The binder covers a patch of thioredoxin made mostly of loops, where an exposed tryptophan lies between an aspartate and a hydrophobic stretch with backbone available for hydrogen bonding.

Target sequence: MVKHINQDEFEKEVLNEEGVVVVDFFATWCGPCKMLAPVLDEVQDEMKNVKIVKIDIDENSDKAYEYGVKNIPTIKIFKNGEEITTNVGFVPKNLLKEMIEKTL

Starting nanobody, the first lead: EVQLVESGGGLVQPGGSLTLSCAASGFTLPIAKMAWYRQAPGKKRELVAGILIDGSTTYMDSVKGRFTISRDNAKNSVYLQMNSLRAEDTAVYYCAAASLLGNYYKLYWGQGTLVTVSS

Backbone model:
Amino acid sequence: MVKHINQDEFEKEVLNEEGVVVVDFFATWCGPCKMLAPVLDEVQDEMKNVKIVKIDIDENSDKAYEYGVKNIPTIKIFKNGEEITTNVGFVPKNLLKEMIEKTL
Amino acid sequence: EVQLVESGGGLVQPGGSLTLSCAASGFTLPIAKMAWYRQAPGKKRELVAGILIDGSTTYMDSVKGRFTISRDNAKNSVYLQMNSLRAEDTAVYYCAAASLLGNYYKLYWGQGTLVTVSS
Repeated sequence: MVKHINQDEFEKEVLNEEGVVVVDFFATWCGPCKMLAPVLDEVQDEMKNVKIVKIDIDENSDKAYEYGVKNIPTIKIFKNGEEITTNVGFVPKNLLKEMIEKTL
Repeated sequence: EVQLVESGGGLVQPGGSLTLSCAASGFTLPIAKMAWYRQAPGKKRELVAGILIDGSTTYMDSVKGRFTISRDNAKNSVYLQMNSLRAEDTAVYYCAAASLLGNYYKLYWGQGTLVTVSS
């Protein structure tokens, strides 16, 4: 199950985490974000070697703007605390898995 | 070209009122959400109030009962009525809008209008 984090948890949950962390910047009113949510759950269930977290930009707007999030949903992939990939918009499961696998 | 133009900021005494306005232009698709954010010096930017195209609203806890957001969809305008103002409401207030572009929402920002609450 994909964990929701707040901006105070970001350093611990994303930057200080070894390995690959996938971060979904979303909003509760955003249709494409709602379509992406079950995709993230499925990918997390199928790929146990990555960590997937979500952060609500309305409740955590300072962190969203720190990372230049101007569109939602935005997926950012971190590896050992470094941002390495950004994707804007809804993405289907197979493409998301491919994106993540390229970071491994 | 998309523009968000805020107005209505200024200096007001504690307990006073201000109305902020924001006119949106250049949008070719309906604006799903309009919102007001604020940022005080040395503080984080925070969502003050939001309003969806269907009229549903959200407010941060500290402004509930004092601030009212409204929108005029025909004019693509959003308003923030601020009553019972306090010193901690002092900030630059930013108008924001979100419009759907294919499979994502793009977020747009105005330049901000300063509200100062001081005795």

All structures and binding effects described here are computed, not measured. Residues are numbered sequentially along each chain rather than by an antibody scheme, and every substitution is in the binder.

## Variant 1: position 104

Tyr104, in the binder's CDR3 loop, rests against target Asn71 and Val88. Does changing tyrosine 104 to leucine improve predicted binding?

Result: No, it is roughly neutral, and the lead stays. Leucine keeps both contacts and reaches target Gly89, while binder Arg45 loses touch with target Tyr65. An aromatic ring appears unnecessary here.

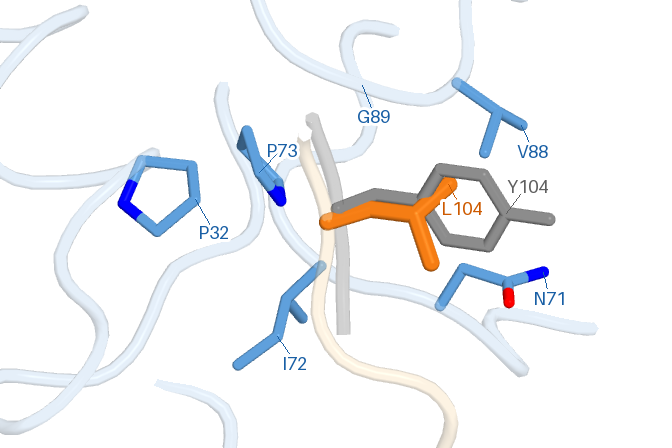
Tyrosine 104 to leucine, with the old side chain gray, the new one orange, and target residues including Asn71, Val88 and Gly89 blue. Dashes in these pictures mark polar contacts in a single prediction; a bond that most other predictions lack is treated as absent in the text.

## Variant 2: position 104

Does changing tyrosine 104 to phenylalanine, beside target Asn71 and Val88, undermine the current lead's predicted binding?

Result: No, it keeps pace without replacing the lead. Both contacts persist, and binder Ala32 now meets target Trp29. The tyrosine hydroxyl seems to add little.

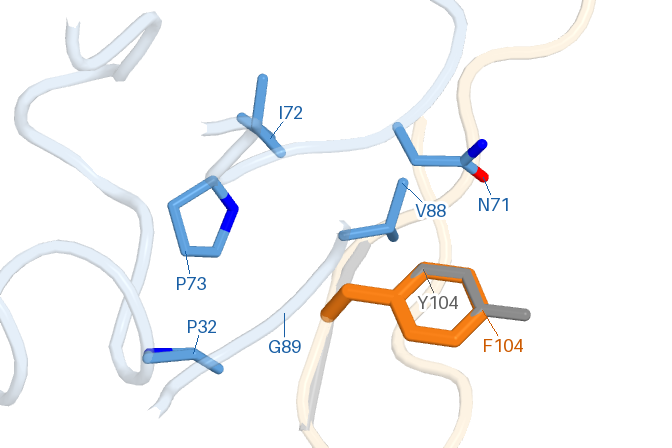
Tyrosine 104 to phenylalanine, near target Asn71 and Val88.

## Variant 3: positions 103 and 106

In CDR3, Asn103 touches target Gly89 and hydrogen-bonds to the backbone of target Phe90, while binder Lys106 only grazes target Lys70 and Asn71. Does predicted binding survive intact on changing asparagine 103 to alanine and lysine 106 to glutamine?

Result: No, it weakens. Ala103 keeps the bond between backbones but loses the side-chain bond and the Gly89 contact. Gln106 hydrogen-bonds to Asn71 and the Lys70 backbone, and binder Tyr104 reaches Gly89. These gains apparently fall short of the losses, though neither substitution is tested alone.

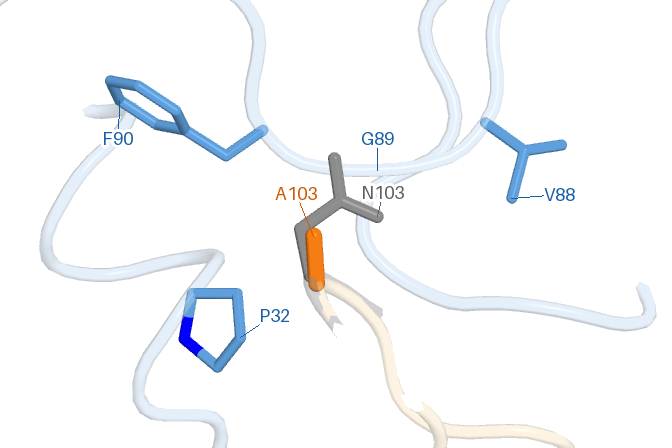
Asparagine 103 to alanine, near target Gly89 and Phe90.

## Variant 4: position 105

Tyr105 in CDR3 nestles among target Trp29, Cys30, Pro32 and Ile72, and its backbone hydrogen-bonds to that of Ile72. Does changing tyrosine 105 to tryptophan improve modelled binding?

Result: No, predicted binding is far worse. The binder can no longer be placed reliably, so its contacts are unknown. The double ring is probably too large for this niche.

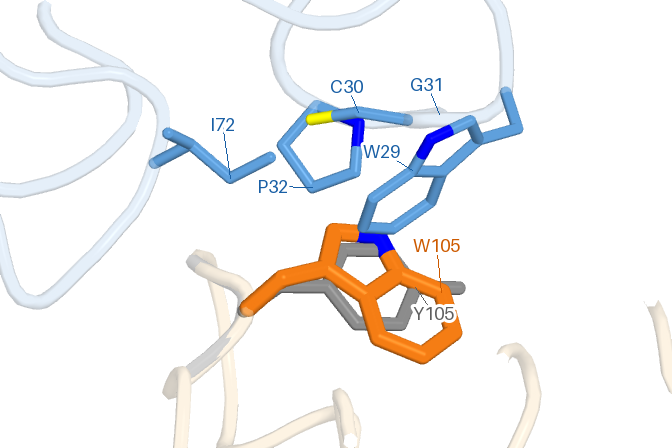
Tyrosine 105 to tryptophan, near target Trp29, Cys30, Pro32 and Ile72.

## Variant 5: positions 33 and 104

Lys33 in CDR1 lies against target Trp29 and forms a salt bridge with target Asp58; binder Tyr104 touches target Asn71 and Val88. Does changing lysine 33 to serine and tyrosine 104 to histidine undermine the current lead?

Result: Yes, predicted binding falls sharply, and no dependable bound arrangement emerges. Serine may be too short to cover Trp29 or reach Asp58, but histidine could share the blame.

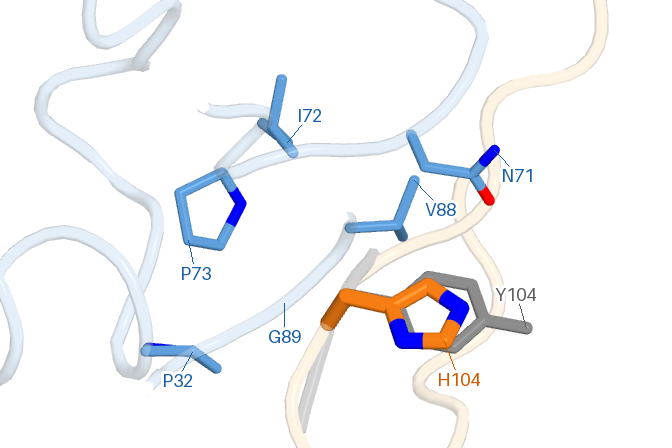
Tyrosine 104 to histidine, near target Asn71 and Val88.

## Variant 6: position 98

Ala98 in CDR3 touches target Trp29. Does computed binding stay intact after changing alanine 98 to leucine?

Result: No, it weakens. Leucine keeps Trp29 and adds target Ile72, so the contacts do not explain the decline. Crowding is one possibility.

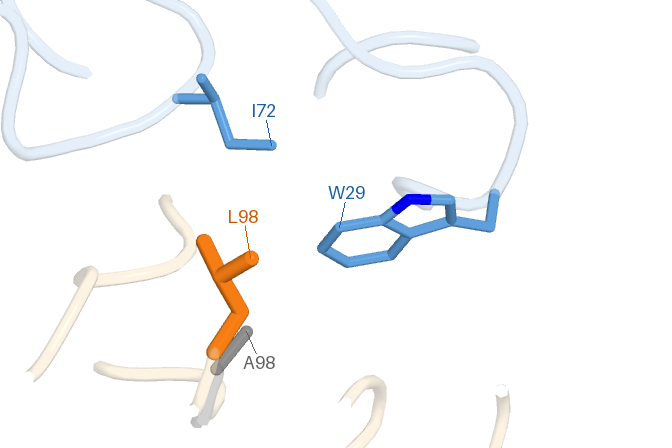
Alanine 98 to leucine, near target Trp29 and Ile72.

## Variant 7: position 107

Leu107 in CDR3 leans on target Lys70 and Ile72, with a hydrogen bond between its backbone and that of Lys70. Does changing leucine 107 to proline improve predicted binding?

Result: No, it makes it much worse. Proline still touches Lys70 but loses the bond and Ile72. Binder Tyr37 and Arg45 also lose their packing against target Ser61 and Tyr65, respectively. Proline has no backbone NH to donate, which likely disrupts the pairing.

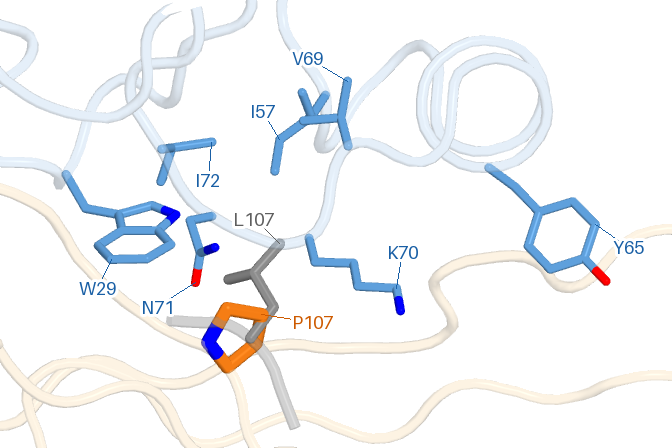
Leucine 107 to proline, near target Lys70 and Ile72.

## Variant 8: positions 33 and 100

Binder Lys33 engages target Trp29 and Asp58, and Leu100 in CDR3 touches target Pro32. Does changing lysine 33 to isoleucine and leucine 100 to tyrosine undermine the current lead's modelled binding?

Result: Yes, severely. The new residues still meet Trp29 and Pro32, but the salt bridge disappears. Binder Arg45, Leu52 and Asn103 lose contact with target Tyr65, Trp29 and Gly89, respectively. This suggests a wider shift, which either substitution could cause.

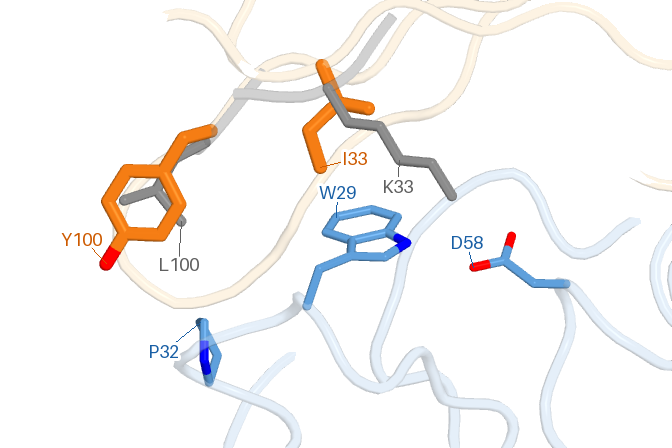
Lysine 33 to isoleucine and leucine 100 to tyrosine, near target Trp29, Pro32 and Asp58.

## Variant 9: position 103

Binder Asn103 touches target Gly89 and uses both backbone and side chain to bond to target Phe90. Does predicted binding survive changing asparagine 103 to aspartate?

Result: Yes, intact, and the lead is unchanged. Aspartate keeps Gly89 and the bond between backbones. It loses the side-chain bond, which therefore seems dispensable.

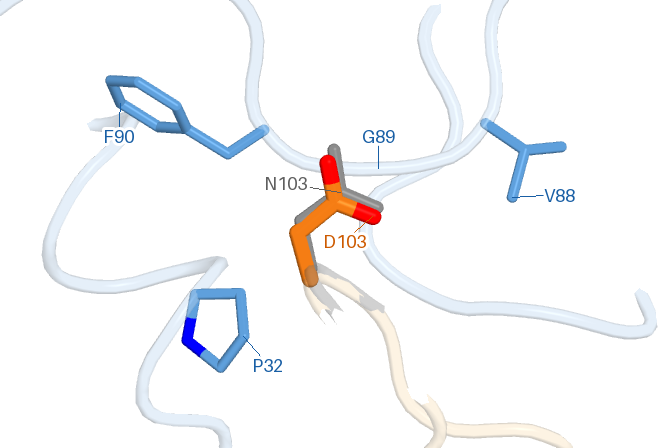
Asparagine 103 to aspartate, near target Gly89 and Phe90.

## Variant 10: position 107

Binder Leu107 covers target Lys70 and Ile72 while pairing with the Lys70 backbone. Does changing leucine 107 to aspartate improve computed binding?

Result: No, it makes it far worse. The backbone bond holds, but the side-chain packing vanishes. Binder Tyr37 and Arg45 let go of target Ser61, although binder Ala32 gains target Trp29. Together with the proline result, this suggests the position needs hydrophobic packing as well as backbone pairing.

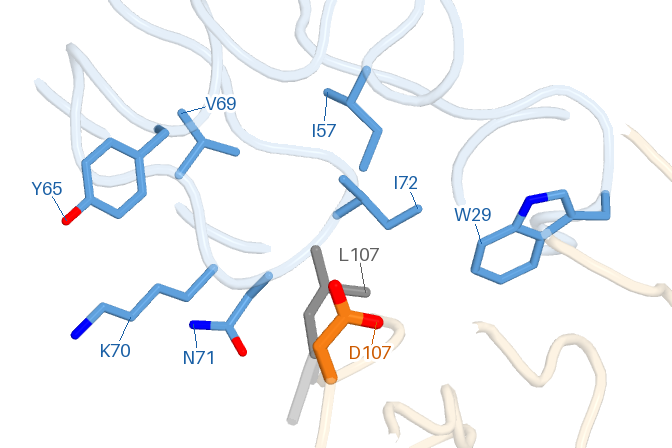
Leucine 107 to aspartate, near target Lys70 and Ile72.

## Variant 11: positions 104 and 105

Binder Tyr104 contacts target Asn71 and Val88, and binder Tyr105 sits among target Trp29, Cys30, Pro32 and Ile72. Does changing tyrosine 104 to serine and tyrosine 105 to phenylalanine undermine what the current lead does well?

Result: No, it builds on it: predicted binding improves, and both substitutions are carried forward. Ser104 trades packing for a hydrogen bond to Asn71, and Phe105 keeps the tyrosine's contacts. Binder Lys106 settles against Asn71, while binder Leu100 leaves Pro32. The new bond may help, as may a less polar ring in a hydrophobic niche; their effects cannot be separated.

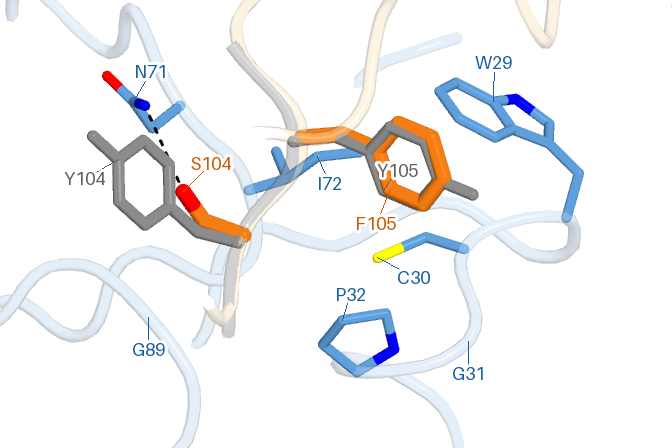
Tyrosine 104 to serine and tyrosine 105 to phenylalanine, near target Trp29, Pro32, Asn71 and Ile72.

## Variant 12: position 33

Binder Lys33 lies along target Trp29 and pairs its charge with target Asp58. Does modelled binding survive changing lysine 33 to histidine?

Result: Yes, intact, though the lead keeps lysine. Histidine retains Trp29 without the salt bridge. Contact between the rings may compensate, or the bridge may contribute only modestly.

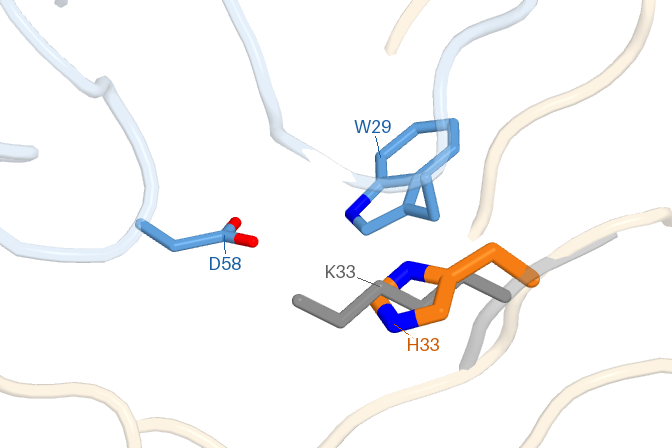
Lysine 33 to histidine, near target Trp29 and Asp58.

## Variant 13: position 105

Binder Phe105 occupies the niche formed by target Trp29, Cys30, Pro32 and Ile72. Does changing phenylalanine 105 to tryptophan improve predicted binding?

Result: No, it makes it far worse, and the binder's placement becomes uncertain. Tryptophan has now fared badly in two backgrounds, supporting the idea of a size limit.

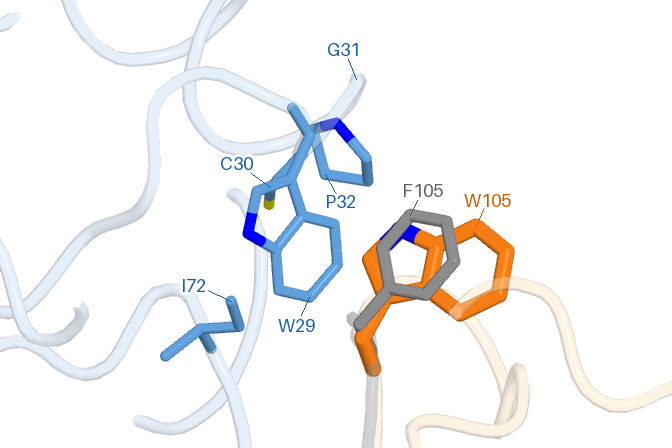
Phenylalanine 105 to tryptophan, near target Trp29, Cys30, Pro32 and Ile72.

## Variant 14: position 33

Binder Lys33 spans target Trp29 and Asp58. Does changing lysine 33 to arginine undermine the current lead's computed binding?

Result: No, it builds on it, and this variant becomes the lead. Arginine keeps the same packing and salt bridge, so the contacts alone do not explain the gain. Its flat, charged guanidinium group may suit both the tryptophan ring and the carboxylate better.

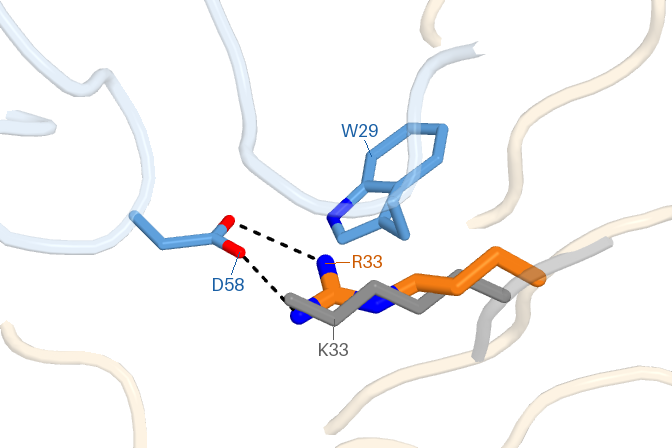
Lysine 33 to arginine, near target Trp29 and Asp58.

## Variant 15: positions 33 and 105

Binder Arg33 engages target Trp29 and Asp58; binder Phe105 touches target Trp29, Cys30 and Pro32 and pairs with the Ile72 backbone. Does predicted binding stay intact on changing arginine 33 to tyrosine and phenylalanine 105 to leucine?

Result: No, it weakens. Tyr33 keeps Trp29 but loses the salt bridge, while Leu105 retains the ring's contacts. Binder Tyr37 shifts its packing from target Ser61 to Asp58, binder Leu107 gains Trp29, and binder Lys44 and Arg45 release target Gln7 and Asp62, respectively. The lost charge, the lost ring at 105, or both may be responsible.

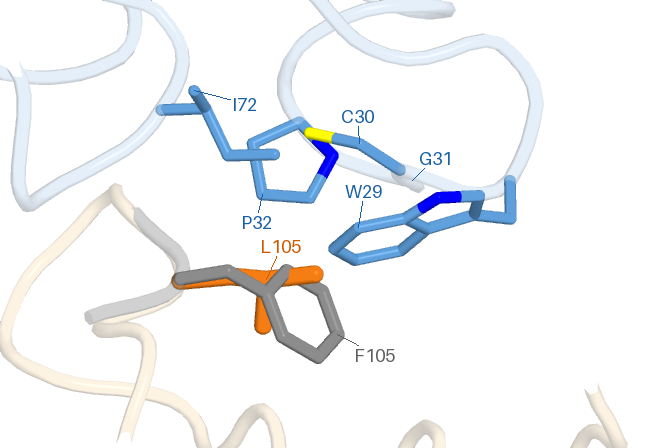
Phenylalanine 105 to leucine, near target Trp29, Cys30, Pro32 and Ile72.

## Variant 16: position 32

Ala32 in CDR1 has no consistent contact with the target in the current lead. Does changing alanine 32 to tyrosine improve modelled binding?

Result: Yes, and the substitution is carried forward. Tyr32 reaches target Trp29, and binder Leu100 regains target Pro32. The larger side chain probably covers tryptophan surface that alanine leaves exposed.

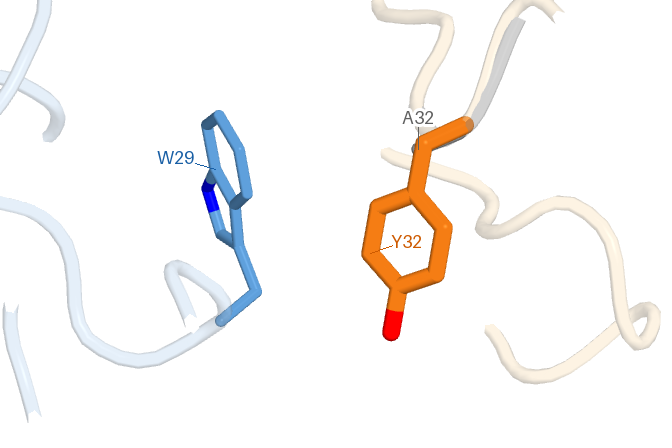
Alanine 32 to tyrosine, near target Trp29.

## Variant 17: position 30

Pro30 in CDR1 makes no lasting contact with the target. Does changing proline 30 to isoleucine undermine the current lead's predicted binding?

Result: No, it keeps pace, and the lead retains proline. Isoleucine finds no stable partner either, which likely explains the lack of effect.

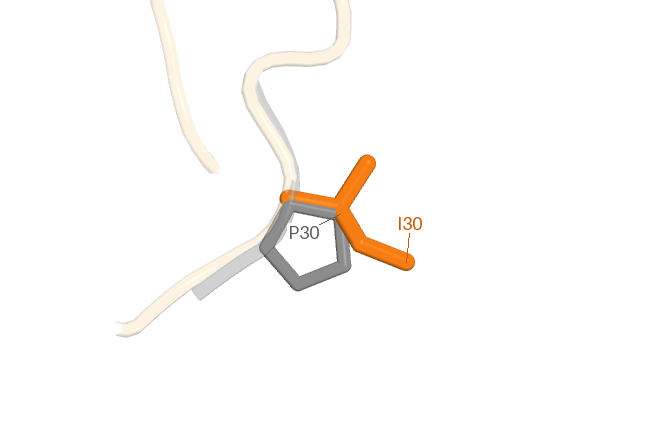
Proline 30 to isoleucine, with no target residue close enough to be drawn.

## What the target wants from a binder

The best design is variant 16, predicted to bind far better than the start and modelled with a confident interface. It combines alanine 32 to tyrosine, lysine 33 to arginine, tyrosine 104 to serine and tyrosine 105 to phenylalanine.

Final sequence: EVQLVESGGGLVQPGGSLTLSCAASGFTLPIYRMAWYRQAPGKKRELVAGILIDGSTTYMDSVKGRFTISRDNAKNSVYLQMNSLRAEDTAVYYCAAASLLGNSFKLYWGQGTLVTVSS

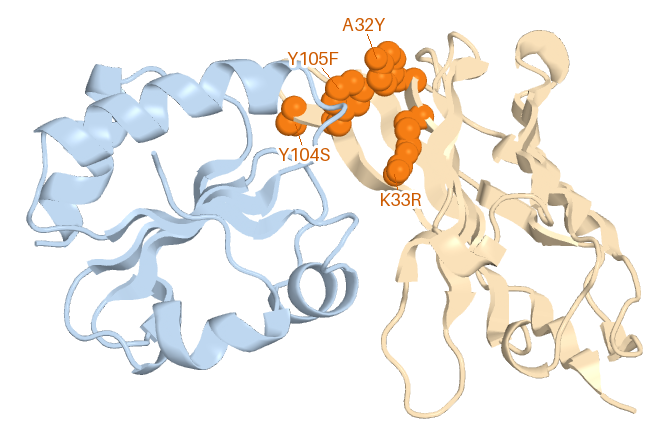
The final complex, with the target pale blue, the binder pale orange and side chains that differ from the start as orange spheres.

The predictions favor surrounding target Trp29 with side chains of suitable size: tyrosine at binder position 32, a small alanine at 98 and a single aromatic ring at 105, phenylalanine in the best design. At 33 they favor arginine, which also pairs with target Asp58, although histidine matches lysine without that bridge.

They also favor keeping CDR3 aligned with the target's backbone, with binder positions 103, 105 and 107 bonded to target Phe90, Ile72 and Lys70, respectively, and a hydrophobic leucine at 107. Binder framework residues Tyr37, Lys44, Arg45 and Leu47 extend the interface over target Gln7, Asp58, Ser61 and Asp62, but their preferences are untested.

There is more freedom at binder position 104, where leucine and phenylalanine match tyrosine and the best design has serine. Aspartate at 103 and isoleucine at 30 are also tolerated. The predictions argue against tryptophan at 105, proline or aspartate at 107 and leucine at 98. Serine, isoleucine or tyrosine at 33 warrants caution, though each appears only alongside a second substitution.